The starting design is a 94-residue minibinder that lays its second and third helices against the target, UPF0178 protein EF_0842.

Target sequence: MKIFVDGDGSPVKETVIEVAVEKALDVVIVTSVDHYSLKDYPENVSFVYVDKGADAADFKIVQLIKKGDLLITQDYGLASLVLPKGVLVLHQLGYQYTKENIDGLLEQRYFSGQIRRKGGRTKGPKPFTDQDRTTFKQALIELVKRSL

Starting binder sequence: HKTREELVREGERWIREIQRAIDDAEDLIEELRRRGELEDAREAEDLKRFLENLKRFMQAAVEEVQDPEDLAFLLKVFALALKYIKMSVEDLKS

Predicted starting complex, target first:
Amino acid sequence: MKIFVDGDGSPVKETVIEVAVEKALDVVIVTSVDHYSLKDYPENVSFVYVDKGADAADFKIVQLIKKGDLLITQDYGLASLVLPKGVLVLHQLGYQYTKENIDGLLEQRYFSGQIRRKGGRTKGPKPFTDQDRTTFKQALIELVKRSL
Amino acid sequence: HKTREELVREGERWIREIQRAIDDAEDLIEELRRRGELEDAREAEDLKRFLENLKRFMQAAVEEVQDPEDLAFLLKVFALALKYIKMSVEDLKS
């Protein structure tokens, strides 16, 4: 099992690395060229650099990821592309995408948006909190344990 | 059981429908801005971005996915996503 993360957009990159070190799993970080200061990463972390572009990281992940690997993403489109390959997909909020639940997750996104709109409370994206990080970490550990 | 060729043609029809939804969202953004409804205009801009991403993912599915069952799964999911985004766009018109 390798764990794939979009290095440009993920708030949980460090959490994933921490768990992967503890579980002796490899992490692949797919990112645009940017950080010369990334010198302290453990041996189990590798980087794949892509050109900037809306799709570059997504398509590189799809190309490299294999059956039994784990993808960390909030993007239902990327999740949908890899689920048929037998890839495990974990959202950064700690819930798993599956072929069986993705329809319901899309529905929940719509109704959550409607509730905010009808309540007269228009907010931008929620900040990613320390509690969200804890929830994700617990979900990641549990998912890895079930898969080994 | 649909063939891959039939599913590709279905996907191409979905891509055209997504493009029409993008154009509709753009018209809505312009109208909302003209009326000074900037918060709703920003929501419409977000929905347009979701439609643009959906178009790219549908195109990738049609072009790259060879297994007909996998392609049929992707078409179903992306069509459902389009349905909900279109409902959200319509809600902004009211």

Binder helix 2 runs past target D55, F59 and L81, with binder F57 resting on the stretch from target D75 to L81. Helix 3 covers target S80 and P84 and follows the target's surface from I102 to R117. All structures and binding changes here are computed predictions, not experimental observations. Each mutant carries a replacement in the binder and is compared with the parent, the best design so far.

## Mutant 1: N53K

Problem: What does N53K, which adds a positive charge to helix 2, do?

Solution: The mutant ranks better and becomes the parent. Asparagine has no stable partner, whereas lysine lies against target D55 and forms salt bridges with D55, D58 and D75. Its length and charge probably suit this acidic cluster.

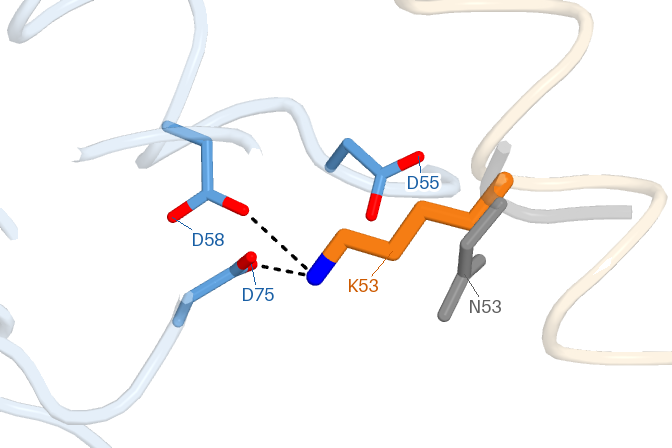
N53K with target D55, D58 and D75, showing the old side chain in gray, the new in orange and target residues in blue. Only one of the repeated predictions is pictured each time, with dashes for its possible hydrogen bonds; some don't hold up in repeat predictions, and the text doesn't count them.

## Mutant 2: V77Y

Problem: How does V77Y, a larger side chain on helix 3, fare?

Solution: It is predicted to bind far more weakly. Valine sits against target I102, while the tyrosine mutant cannot be placed reliably. The ring may be too large for the space.

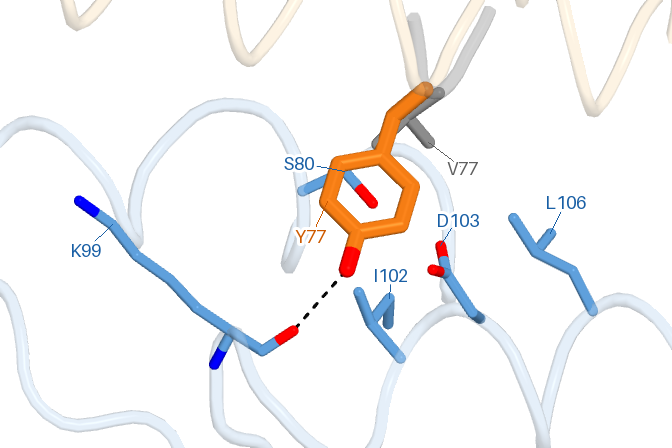
V77Y with target S80, K99, I102, D103 and L106.

## Mutant 3: Y84A

Problem: What happens when Y84A removes a ring from helix 3?

Solution: The mutant underperforms badly in silico. Tyrosine lies across target L106, E107 and Y110; with alanine, no dependable bound arrangement emerges. A methyl group presumably cannot cover that surface.

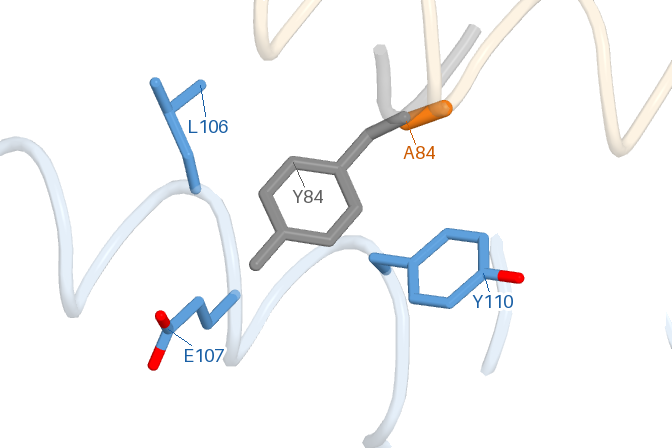
Y84A with target L106, E107 and Y110.

## Mutant 4: Y84F

Problem: And if Y84F removes only the hydroxyl?

Solution: This ranks worse. Phenylalanine still meets target L106, E107 and Y110, and binder E43 gains a salt bridge to target K123. The hydroxyl seems to matter, though the contacts do not show why.

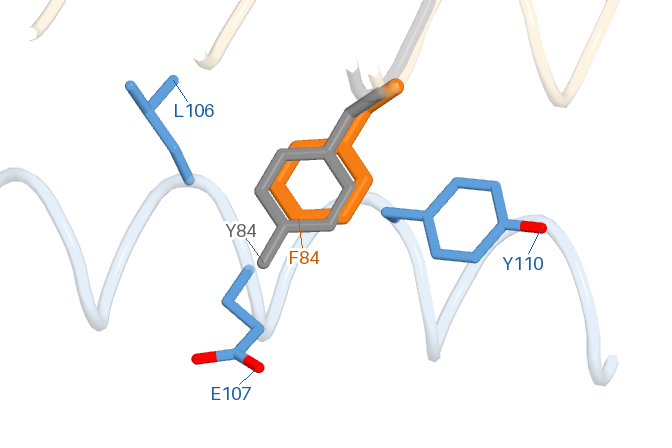
Y84F beside target L106, E107 and Y110.

## Mutant 5: K53A

Problem: What follows from K53A, which makes this helix 2 position small and neutral?

Solution: Predicted binding weakens. Alanine only grazes target D55, and the salt bridges to D55, D58 and D75 vanish, supporting the idea that lysine contributes through charge pairing.

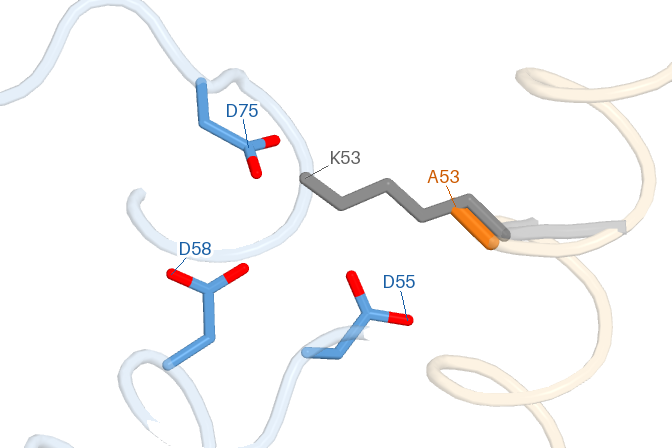
K53A with target D55, D58 and D75.

## Mutant 6: F73A

Problem: How does the design respond to F73A, early in helix 3?

Solution: It ranks far worse. In the parent, phenylalanine nestles among target S80, P84, K99 and I102, but the alanine mutant's placement is uncertain. The ring likely anchors the helix by spanning these separate target segments.

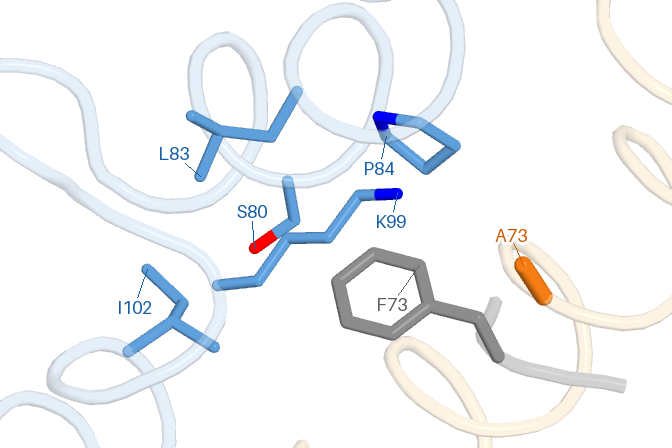
F73A with target S80, L83, P84, K99 and I102.

## Mutant 7: A60Y

Problem: What does A60Y, a larger side chain on helix 2, do?

Solution: The mutant is predicted to bind far more tightly, and Y60 joins K53 in the parent. Alanine touches only target F59; tyrosine also reaches V62 and L81, while binder F57 gains contact with target D55. The ring appears to fill a hydrophobic patch that alanine leaves open.

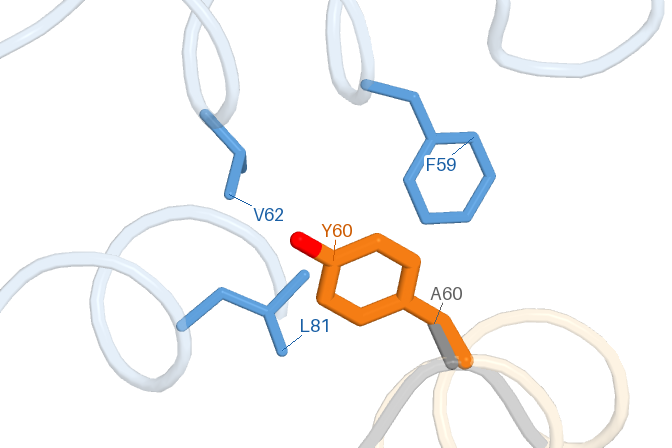
A60Y with target F59, V62 and L81.

## Mutant 8: Y60T

Problem: Y60T keeps a hydroxyl but drops the ring. How does it compare?

Solution: It ranks far worse. Threonine retains target F59 and L81 but misses V62. Binder R56 also loses target A54, and binder F57 trades target D55 for D75. A short, branched side chain probably covers too little of the patch.

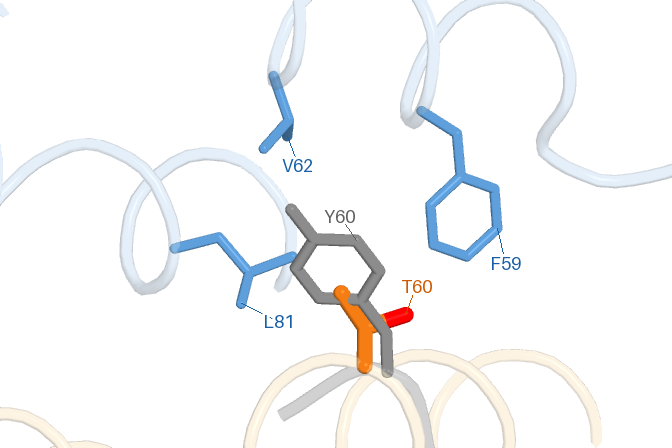
Y60T beside target F59, V62 and L81.

## Mutant 9: F78S

Problem: What comes of F78S, a small polar replacement on helix 3?

Solution: Much weaker binding is predicted. Phenylalanine presses on target S80 and L81, whereas serine makes no lasting contact. Binder V77 picks up target S80, apparently without making up for the ring.

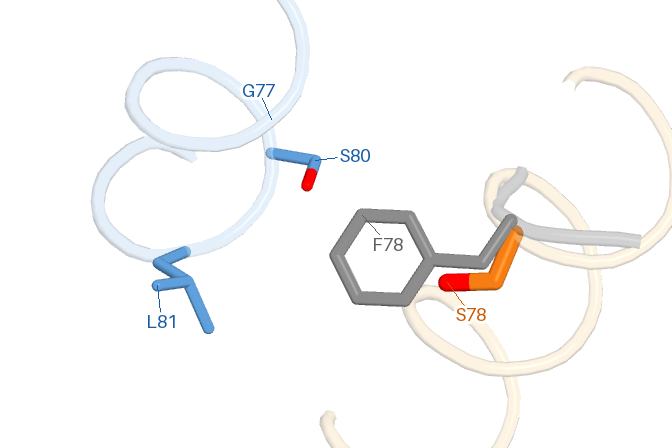
F78S with target G77, S80 and L81.

## Mutant 10: D91E

Problem: D91E lengthens an acid near the end of helix 3. What is the effect?

Solution: The ranking is about the same, and the parent keeps D91. Aspartate hydrogen-bonds to target Y110; glutamate retains that and adds a hydrogen bond to Q114 and a salt bridge to R117. The cost of shedding water and ordering a longer side chain may cancel the gain.

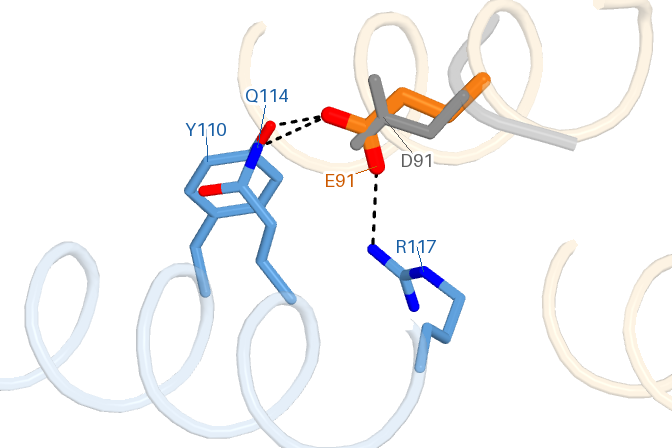
D91E with target Y110, Q114 and R117.

## Mutant 11: F73V

Problem: How does F73V, hydrophobic but compact, fare on helix 3?

Solution: It underperforms by a wide margin in silico. Valine holds none of the ring's contacts with target S80, P84, K99 and I102. Together with the alanine result, this suggests that the position needs reach as well as hydrophobicity.

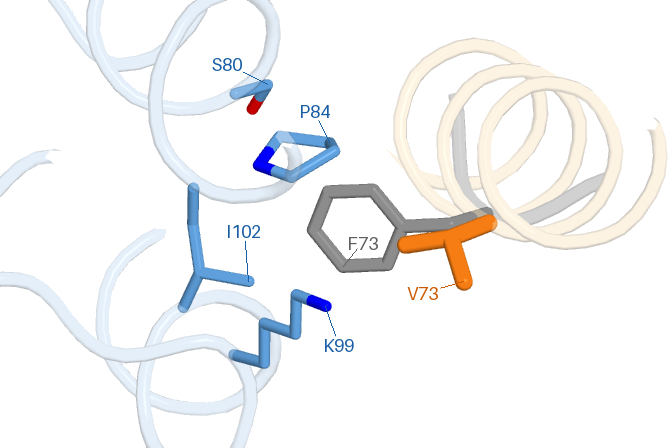
F73V with target S80, P84, K99 and I102.

## Mutant 12: F78H

Problem: What if F78H exchanges one ring for another?

Solution: The mutant ranks far worse. Histidine merely brushes target S80 and loses L81, although binder V77 gains contact with target S80. The smaller, more polar ring is probably a poor partner for leucine.

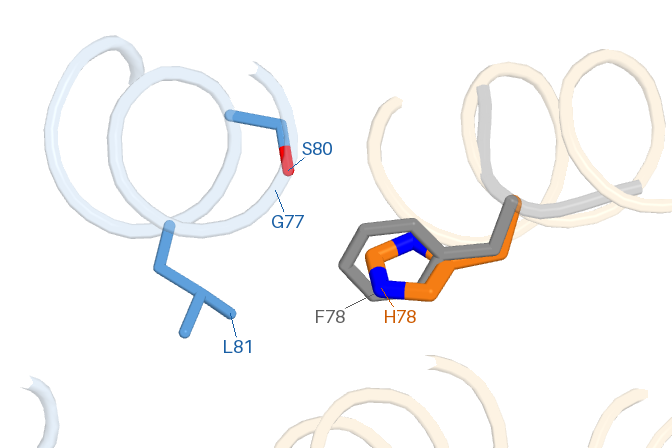
F78H beside target G77, S80 and L81.

## Mutant 13: F78L

Problem: And F78L, which is nonpolar but has no ring?

Solution: It is predicted to bind more weakly. Leucine also skims target S80 and misses L81, with binder V77 again meeting target S80. The penalty is milder than for serine or histidine, so hydrophobicity may help even without phenylalanine's reach.

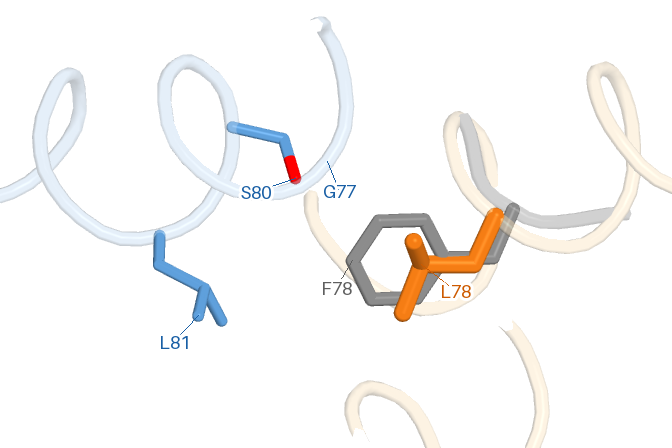
F78L with target G77, S80 and L81.

## Mutant 14: E39H

Problem: What does E39H do by removing an acid early in helix 2?

Solution: Predicted binding is essentially unchanged, and the parent stays. Neither side chain engages the target consistently in this comparison, which likely explains the indifference.

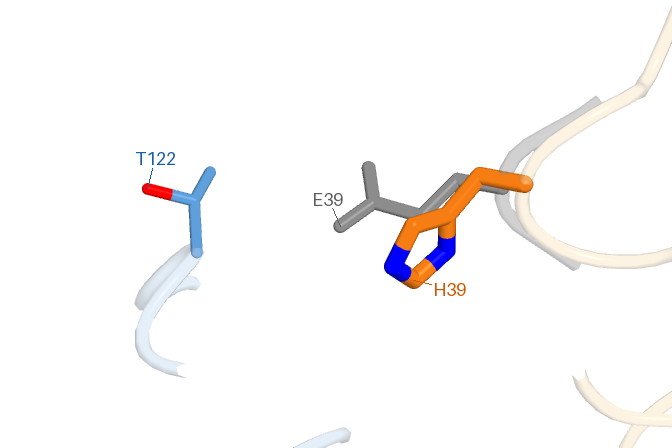
E39H with target T122.

## Mutant 15: L92E

Problem: L92E puts a negative charge at the end of helix 3. How does it rank?

Solution: It ranks worse. Leucine lightly touches target R117, while glutamate forms a salt bridge with it, so the contacts alone do not explain the loss. Repulsion from neighbouring binder D91 is one possibility.

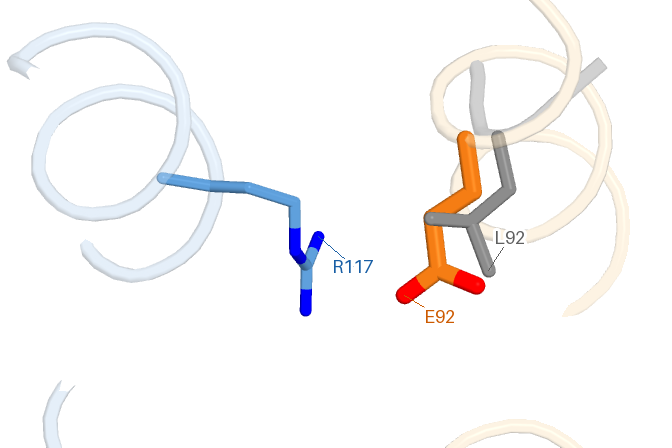
L92E with target R117.

## Mutant 16: Y60G

Problem: What happens when Y60G removes the side chain altogether?

Solution: The mutant greatly underperforms in silico. The position's contacts with target F59, V62 and L81 all disappear. That fits a need for bulk here, and glycine may also loosen the helix.

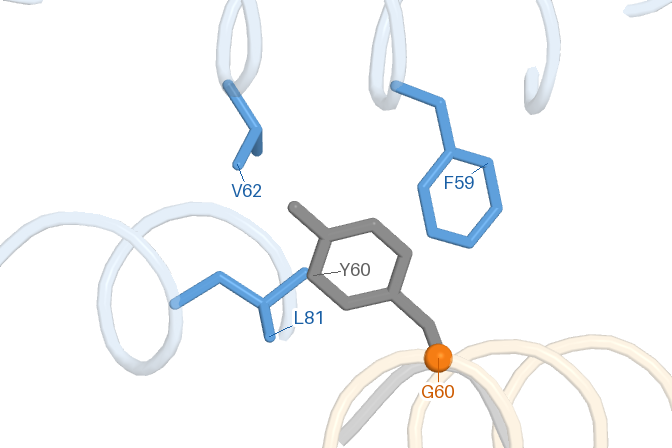
Y60G with target F59, V62 and L81.

## Mutant 17: E39S

Problem: How does E39S, a short neutral replacement on helix 2, compare?

Solution: It ranks about level with the parent and is not carried forward. Serine, like glutamate, finds no steady partner on the target, again suggesting a tolerant position.

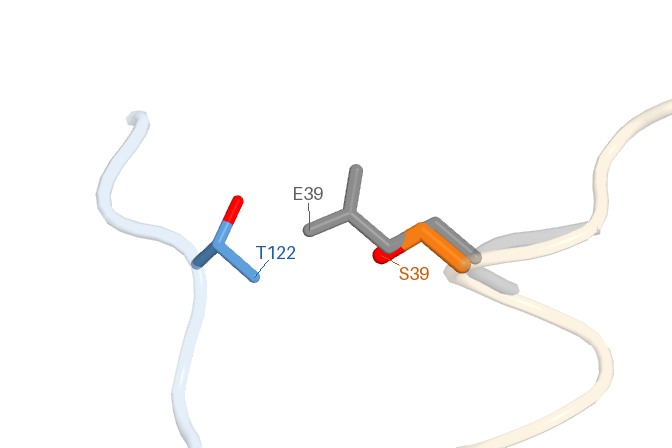
E39S beside target T122.

## Mutant 18: F50E

Problem: F50E swaps a ring for an acid in the middle of helix 2. What results?

Solution: The mutant outperforms the parent in silico and takes its place. Phenylalanine hardly meets target R109, whereas glutamate forms a salt bridge with it and a hydrogen bond with target Y76. A carboxylate appears to match these polar groups better than a nonpolar ring does.

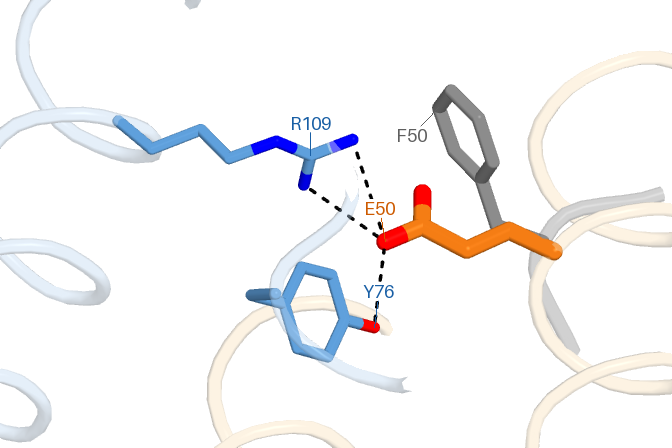
F50E with target Y76 and R109.

## What the target wants

The best design overall is F50E+N53K+A60Y, which ranks far better than the start and has a confidently predicted interface.

Final binder sequence: HKTREELVREGERWIREIQRAIDDAEDLIEELRRRGELEDAREAEDLKRELEKLKRFMQYAVEEVQDPEDLAFLLKVFALALKYIKMSVEDLKS

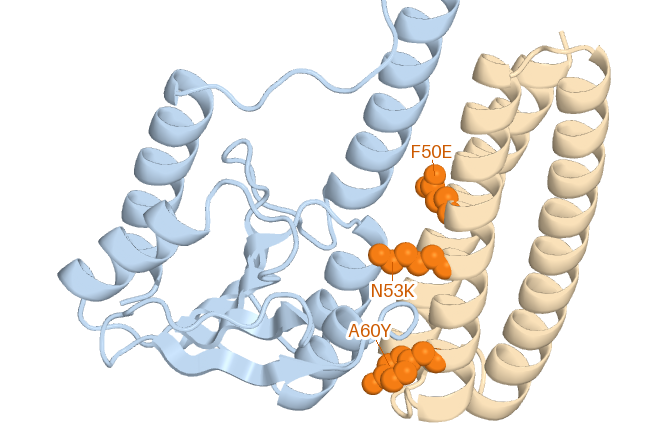
The whole final complex, with the target pale blue, the binder pale orange and side chains that differ from the start as orange spheres.

The predictions favor large aromatic side chains at binder positions 60, 73, 78 and 84. Y60 covers target F59, V62 and L81; F73 spans target S80, P84, K99 and I102; F78 meets target S80 and L81; and Y84, preferred over phenylalanine, lies along target L106, E107 and Y110. Binder F57 also sits in this core, though no replacement tests it. Beside the core, the predictions favor complementary charges: binder K53 for target D55, D58 and D75, and binder E50 for target R109 and nearby Y76.

They disfavor shrinking those aromatic anchors, making binder position 78 polar, or replacing compact binder V77 with tyrosine. Binder position 39 tolerates both replacements tried. An added salt bridge is no guarantee of tighter predicted binding: pairing with target R117 brings no gain from binder position 91 and accompanies a loss at position 92.